Biochemist: The target is an S24/S26 family peptidase from a Bacteroidales bacterium. The site mixes greasy side chains, charges and strand backbone, so how does a small protein cover the grease while satisfying the polar groups?

The target sequence is MKTGRIVLPNAVMLGQVSEFLREGHSVVIMTKGQSMSPFIRGERDSVELVRQQQVEVGDIVLAQLTPGHYVLHRVNAISGDSLRLKGDGNLDGTELCSIQDVCGTAIAIIRPGDKRIDCLAPRWKRRFRRWTAAPRIVRRIFLGFYRRLKFL

The starting binder, 93 residues long, is LSEAVKELFKRLRLALDELAKEEGVDRKDVRLLIIIWEDEDGDDPYIFSVKAKAKKGNPEFQKKLPEAFQKILEEFYKKHPKLVKKAKKKKKK

The predicted pose of the binder on its target:
């Protein structure tokens, strides 16, 4: 019997994910959309999250921006307790929140097959920092190229 | 709807805790897989699947837990039939 699927509000599900993270579990989720391209392909890649006490520039975080509104985006800048988040696939858009709004931090990106990207490995941390610092034009060119490879 | 989902996850937590205790699995060694995706035909629903497996080898726990979760999910589906849609794999066009 396969299955049906349950139609639920996103806020309720991610609230449950946040509760499991708070309880000390790691949680793997698959999200929709392309806001974290090129590093996360929505509906295909999964992200393993944990609750960590420290957040650094370049980390991928699940954060609740307003009640019921969650994003999975990269920390673009930190100023005191304030975070600026930006989706990897966004040229201009950012979001503001506090460190207290962070539900969890990504430790791995899991792609189909046996591919696991260790977000904590120094190689990947350097790549994340380089992407975070990339000028808008570099992002635009690379994301356009990435879209062409997706069709191949 | 919110209350029904909270009750579902409460039942899933209870089953997880009971089986982990029974099989000697530490809670922090349990990885939860919660798959959320959008049906291409739906307006904005999130479709989810919940699975758990131990990070360390524990074949009995890894066999029993999906069965317990499936039972709980099937009971939830019966109580909330309007929340259930066909899998999008059956859509070809």
């Amino acid at each position: 019997m396969k299955t049906g699927r349950i139609v639920l509000p996103n806020a309720v599900m991610l609230g449950q994910v946040s509760e499991f993270l708070r309880e000390g579990h790691s949680v793997v989720i698959m999200t929709k959309g392309q806001s974290m391209s090129p590093f996360i392909r929505g509906e295909r890649d999964s992200v393993e999250l944990v609750r960590q006490q420290q957040v650094e520039v370049g980390d991928i975080v699940l954060a609740q921006l307003t009640p019921g509104h969650y994003v999975l985006h990269r920390v673009n800048a930190i100023s005191g307790d304030s975070l600026r988040l930006k989706g990897d696939g966004n040229l201009d858009g950012t979001e503001l929140c506090s460190i207290q709004d962070v539900c969890g931090t990504a430790i791995a990106i899991i792609r189909p097959g046996d591919k696991r990207i260790d977000c904590l490995a120094p190689r990947w941390k350097r790549r994340f920092r380089r992407w975070t610092a990339a000028p808008r034009i570099v992002r635009r060119i690379f994301l356009g190229f990435y879209r062409r490879l997706k069709f191949l | 709807l919110s209350e029904a989902v909270k009750e579902l996850f409460k039942r899933l937590r209870l089953a997880l805790d009971e089986l982990a205790k029974e099989e000697g699995v530490d809670r922090k060694d349990v990885r939860l897989l919660i798959i959320i995706w959008e049906d291409e035909d739906g307006d904005d629903p999130y479709i989810f699947s919940v699975k758990a497996k131990a990070k360390k080898g524990n074949p009995e726990f890894q066999k029993k837990l999906p069965e317990a979760f499936q039972k709980i999910l099937e009971e939830f589906y019966k109580k909330h039939p309007k929340l259930v849609k066909k899998a999008k794999k059956k859509k070809k066009k």

Structural biologist: The starting design pairs backbone with target strands around L8 and V28, and lays its first helix against the target helix bearing M13 and F20. Every structure and effect on binding here is a computational judgment, not a measurement.

Biochemist: Is the binder mutant R27→L, L83→Y, K85→D predicted to bind less well than the start?

Structural biologist: Yes, weaker binding is predicted. These loop positions originally touch target H25, V7 and R5. The mutant has no reliable placement, so the responsible substitution is unclear.

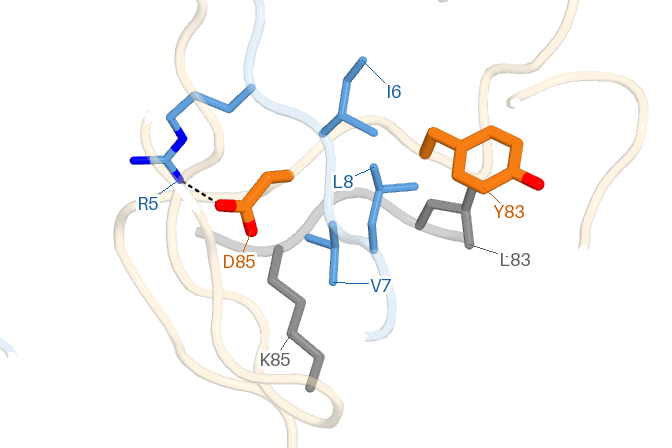
Binder K85→D and L83→Y near target R5, V7 and L8, with old side chains gray, new ones orange and target residues blue. Each close-up shows one of several predicted models, with close polar atoms joined by dashes; the text counts only contacts that most of the models share.

Biochemist: Does E74→N with L83→Y and K85→D weaken or strengthen the predicted association?

Structural biologist: It is predicted to strengthen it, making this the current lead. Y83 keeps the backbone bond to target V7 and adds packing on L8. D85 gives up lysine's backbone bond to target R5 but forms a salt bridge with it, plausibly a better charge match. N74, in the second helix, makes no lasting contact. Since both mutants share Y83 and D85, the earlier setback may reflect losing R27, though N74 also differs.

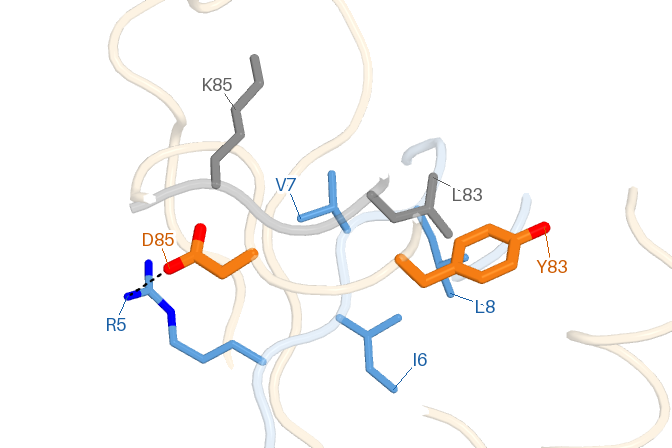
Binder K85→D and L83→Y beside target R5, V7 and L8.

Biochemist: Briefly, what is the expected effect of F9→D, D17→F and A52→P?

Structural biologist: Much diminished binding is expected, with no dependable pose. In the first helix, F9 covers target M13, Q16 and F20, where a carboxylate would probably be costly to bury. D17 only grazes the target, and proline could disrupt the binder's second strand.

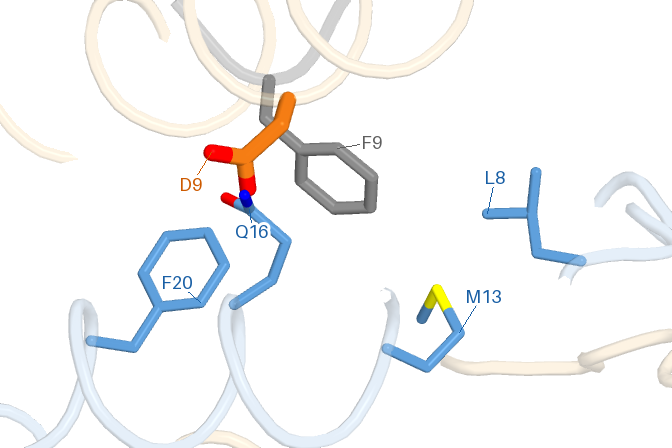
Binder F9→D, laid onto the earlier pose, near target M13, Q16 and F20.

Biochemist: Is weaker binding predicted for F9→R, R13→Y and L33→Y?

Structural biologist: Yes, far weaker binding is predicted, and the model cannot settle on a complex. Position 9 again takes a charge, while tyrosine cannot reproduce R13's salt bridge to target E23. L33, which rests on target V28, also grows. Any of these could contribute.

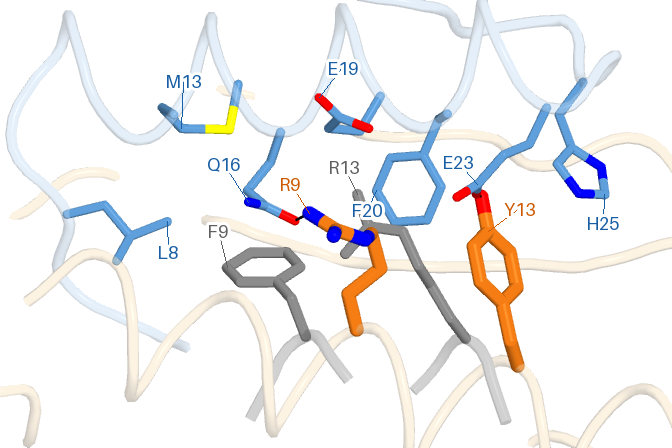
Binder R13→Y and F9→R near target M13, Q16, F20 and E23.

Biochemist: Do F9→L, L32→A and L73→I weaken or strengthen the modelled association?

Structural biologist: They are predicted to weaken it greatly, leaving the docking uncertain. L32, in the first strand, lies against target F20, H25 and V27. Shrinking both it and F9 probably leaves target F20 poorly covered. L73 has only marginal contact.

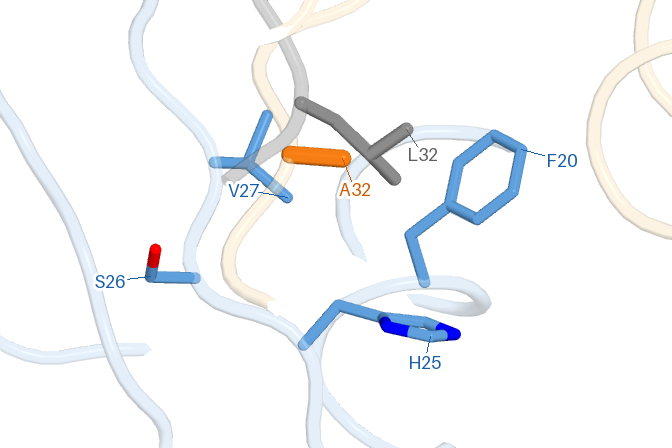
Binder L32→A, laid onto the earlier pose, near target F20, H25 and V27.

Biochemist: What is expected of F9→I, R13→Q and K53→R?

Structural biologist: Sharply diminished binding is expected, without a trustworthy pose. Isoleucine is hydrophobic but lacks F9's flat ring. Glutamine might preserve R13's hydrogen bonding to target Q16, but not the charge pairing with E23. K53 has no stable target contact to lose.

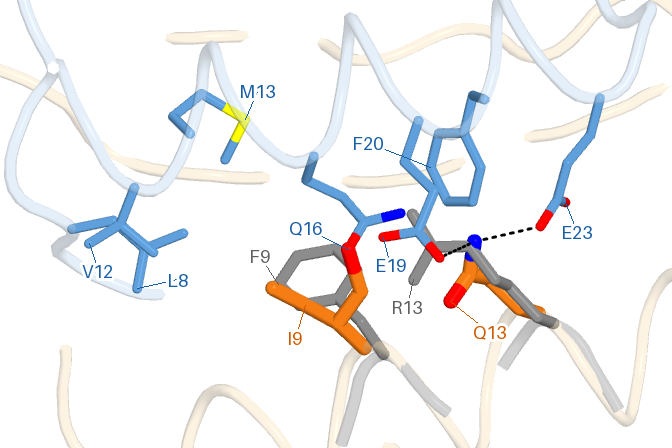
Binder R13→Q and F9→I near target M13, Q16, F20 and E23.

Biochemist: Would the mutant with L16→A, R27→L and D44→M be expected to bind less well than the current lead?

Structural biologist: Yes, much weaker binding is expected, and no convincing complex emerges. L16 and R27 both lean on target H25, and R27 hydrogen-bonds to the backbone of target E23. Both substitutions plausibly loosen this end of the site. The loop residue D44 has no consistent partner in the current lead.

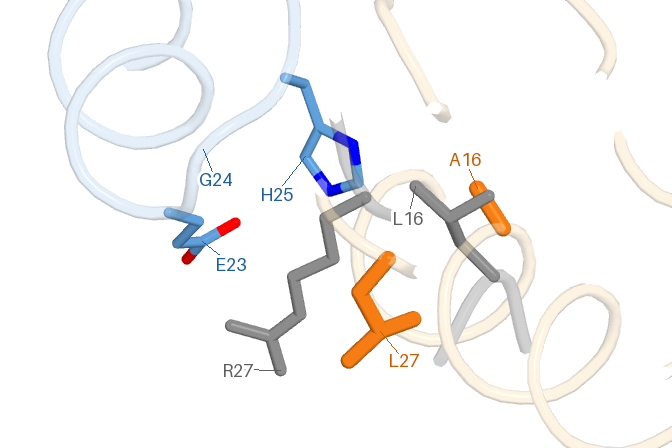
Binder R27→L and L16→A, laid onto the earlier pose, near target E23, G24 and H25.

Biochemist: Do Y46→F, F48→R and K88→E weaken or strengthen the computed association?

Structural biologist: The prediction is that they weaken it. The binder shifts, and positions 46 and 48 in its second strand disengage. Y46 normally pairs with target L8 and hydrogen-bonds to K32, while F48 pairs with target I6 and covers L8, N10 and M13. Placing a charge on that largely greasy patch may matter, as may losing the hydroxyl. Position 88 stays out of contact.

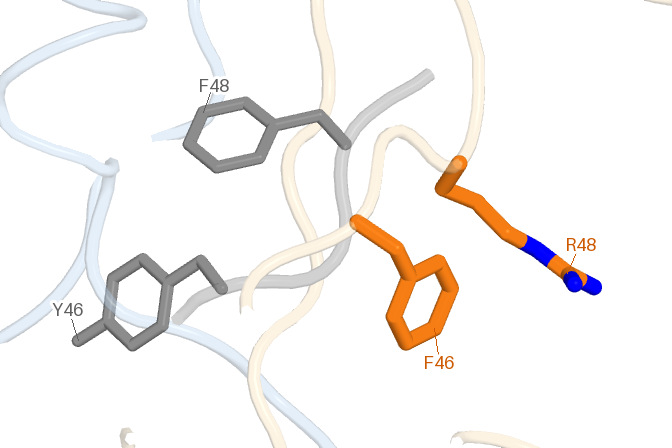
Binder F48→R and Y46→F, with the old binder laid onto the new pose and no target residue close enough to draw.

Biochemist: What is the expected effect of L8→F, R27→Y and F48→L?

Structural biologist: Greatly diminished binding is expected, with the placement unresolved. Leucine may underfill F48's space against target L8 and M13, and R27 loses its guanidinium again. Binder L8 only brushes target I6, so its role is unclear.

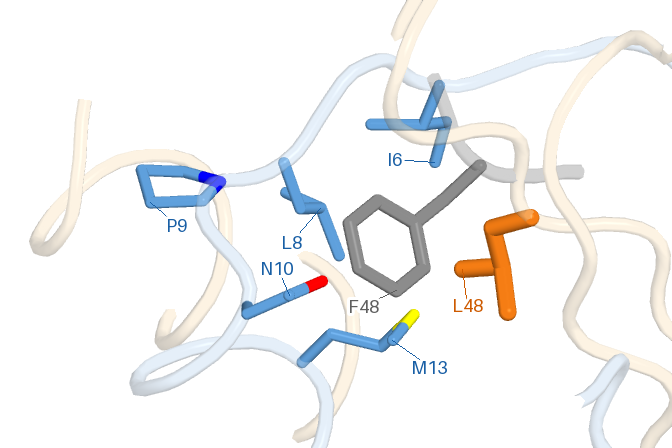
Binder F48→L near target I6, L8, N10 and M13.

Biochemist: Would poorer binding be expected from R13→H, Y46→W and I47→L?

Structural biologist: Yes, far poorer binding is predicted, and the pose is unreliable. Histidine is short and mostly neutral, probably a poor partner for target E23. Tryptophan could crowd target N10 and K32, and leucine reshapes I47's contact with target R5.

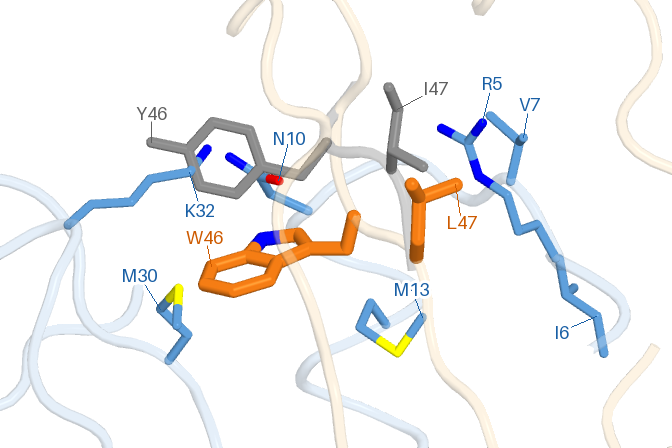
Binder Y46→W and I47→L near target R5, V7, N10 and K32.

Biochemist: Do I47→F, K53→I and Q70→I weaken or strengthen the predicted association?

Structural biologist: They are modelled to weaken it, with no firm docking. Of these positions, only I47 sits solidly on the target, at R5, and a ring may fit poorly there. K53 and Q70 contribute little directly, so the contacts offer no fuller explanation.

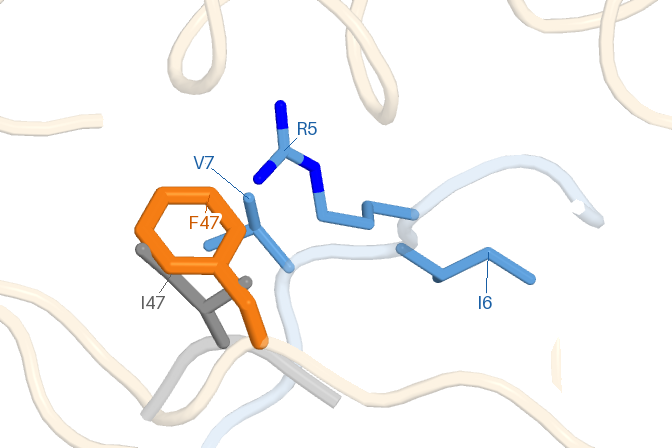
Binder I47→F near target R5, I6 and V7.

Biochemist: In short, what is expected of F9→Y, L16→F and V84→E?

Structural biologist: Strongly diminished binding is expected, and no pose is credible. Tyrosine keeps F9's ring but brings a hydroxyl toward target M13 and F20, where it may lack a partner. Phenylalanine also adds bulk by target H25, while V84 is peripheral.

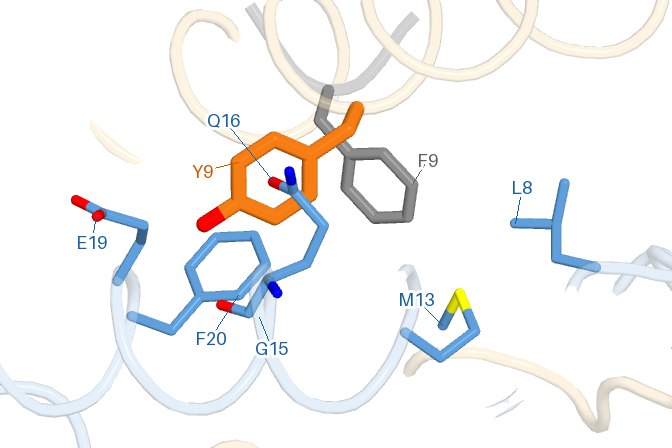
Binder F9→Y, laid onto the earlier pose, near target M13, Q16 and F20.

Biochemist: Is the mutant with R27→L, K51→R and A52→Q predicted to bind less well?

Structural biologist: Yes, much weaker binding is predicted, with no secure placement. Neither K51 nor A52 holds the target steadily, so suspicion falls on losing R27's hydrogen bond to the target E23 backbone. Changes within the binder's second strand remain an alternative.

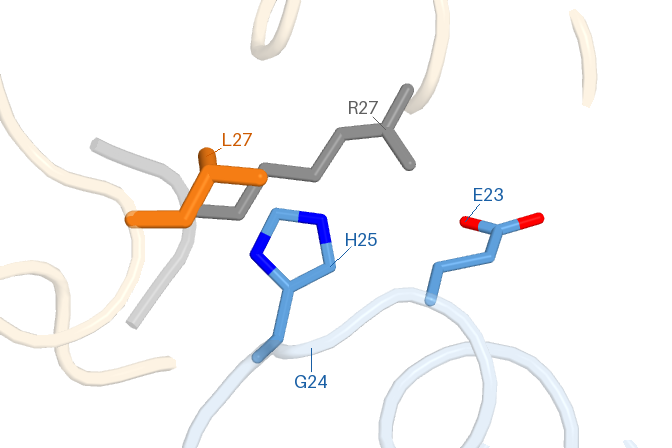
Binder R27→L near target E23, G24 and H25.

Biochemist: Do I34→L, Y83→L and D85→N weaken or strengthen the modelled association?

Structural biologist: They are predicted to weaken it, and the arrangement becomes uncertain. The mutant removes the ring on target L8 and the charge facing target R5. It also moves the side-chain branch at I34, a strand residue against target M13 and V27. These effects cannot be separated.

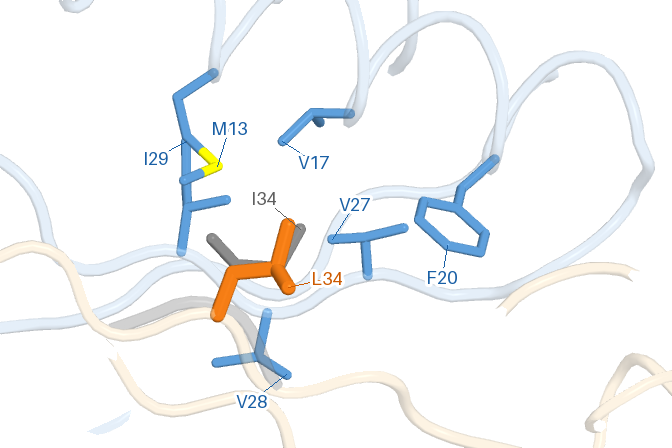
Binder I34→L near target M13, V27 and V28.

Biochemist: What is the expected effect of L1→I, F9→Y and E38→M?

Structural biologist: Heavily diminished binding is expected, again without a reliable complex. L1 touches target V12, and E38 hardly reaches the target. F9→Y has now fared badly with different companions, suggesting that even an added hydroxyl is unwelcome.

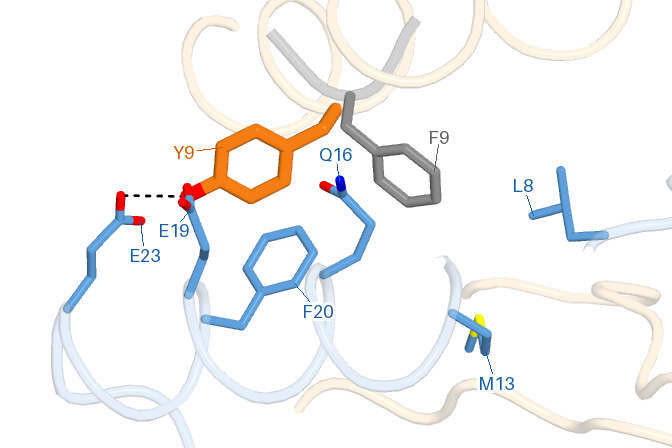
Binder F9→Y near target L8, M13, Q16 and F20.

Biochemist: Would weaker binding be expected from R31→Q, I36→Q and K91→L?

Structural biologist: No, far better binding is predicted, and this becomes the current lead. R31, in the first strand, forms a salt bridge with target E48 but sits near the positive target R116. Q31 hydrogen-bonds to target S26 and E48 instead, plausibly keeping polar pairing without the repulsion. Q36 only skims target M30 and K32, and L91 makes no lasting contact. The credit cannot be assigned to Q31 alone.

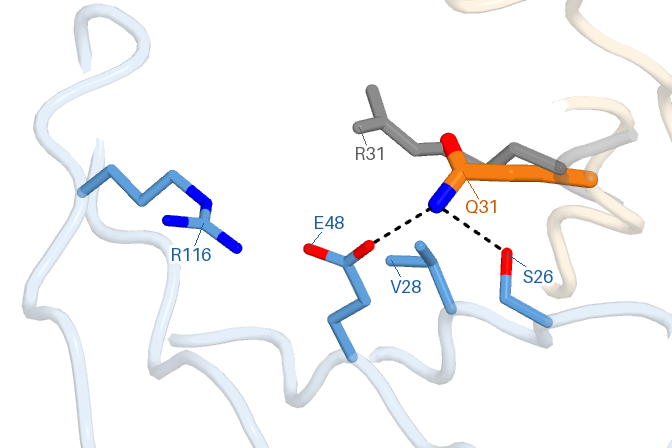
Binder R31→Q near target S26, V28, E48 and R116.

Biochemist: Do L32→I, I34→V and K88→S weaken or strengthen the predicted association?

Structural biologist: They are computed to strengthen it, so these carry forward into the current lead. I32 keeps the backbone pairing and the packing on target F20 and V27, and adds H25. V34 still meets target M13 and I29, though a backbone bond to M30 goes. Binder V30 now pairs with target S26, while S88 stays marginal. Beta-branched side chains favor strands, which may help here.

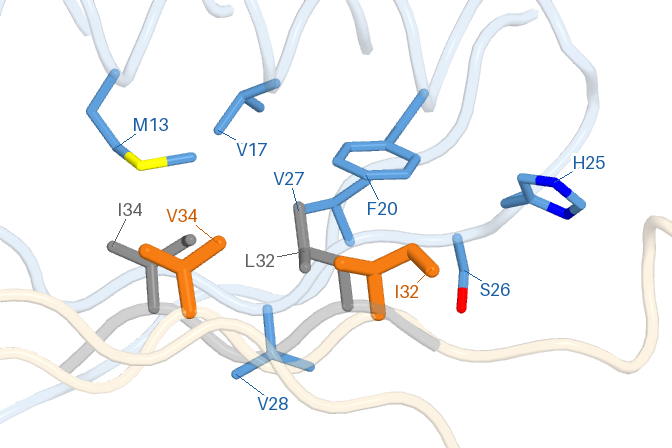
Binder I34→V and L32→I near target M13, F20, H25 and V27.

Biochemist: What is expected of D44→M, I47→H and K89→P?

Structural biologist: Greatly diminished binding is expected. In the current lead, D44 touches target P9 and hydrogen-bonds to the N10 backbone, and methionine loses both interactions. H47 contacts target V7 instead of R5. P89 scarcely meets the target but might distort the binder's third helix.

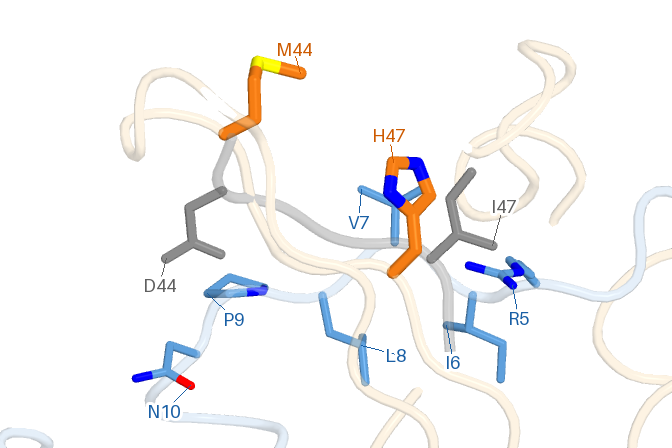
Binder I47→H and D44→M near target R5, V7, P9 and N10.

Biochemist: Which design comes out best overall?

Structural biologist: The one carrying R31→Q, L32→I, I34→V, I36→Q, E74→N, L83→Y, K85→D, K88→S and K91→L. It is predicted to bind far better than the start, with a confidently modelled interface.

Its sequence is LSEAVKELFKRLRLALDELAKEEGVDRKDVQILVIQWEDEDGDDPYIFSVKAKAKKGNPEFQKKLPEAFQKILNEFYKKHPKYVDKASKKLKK

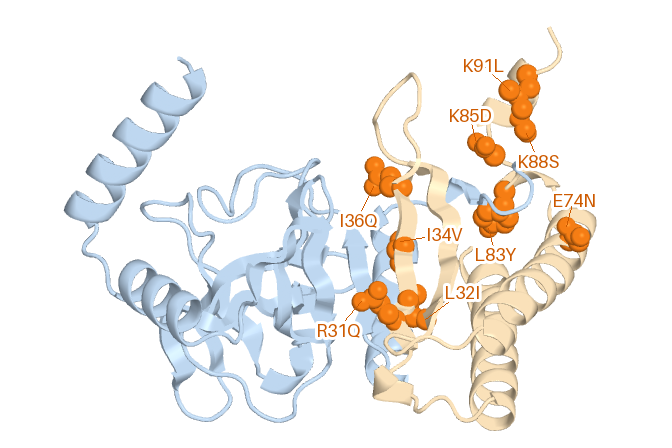
The whole final complex, with the target pale blue, the binder pale orange and side chains that differ from the start as orange spheres.

Biochemist: What does this target want from a binder?

Structural biologist: The predictions favor backbone pairing along both target strands, through binder positions 30, 32 and 34 on one side and 46, 48 and 83 on the other. They favor phenylalanine at 9 and 48 over the target's L8 and M13 patch, branched hydrophobics at 32, 34 and 47, leucine at 16, and tyrosine at 46 and 83.

Around those, they favor arginine at 13 and 27 toward target E23, aspartate at 85 for target R5 and at 44 for the N10 backbone, and neutral glutamine at 31 near target E48 and R116. Because substitutions come in groups, each preference is an inference. The predictions argue against charging or shrinking the hydrophobic anchors, adding a hydroxyl at 9, and removing either arginine facing target E23.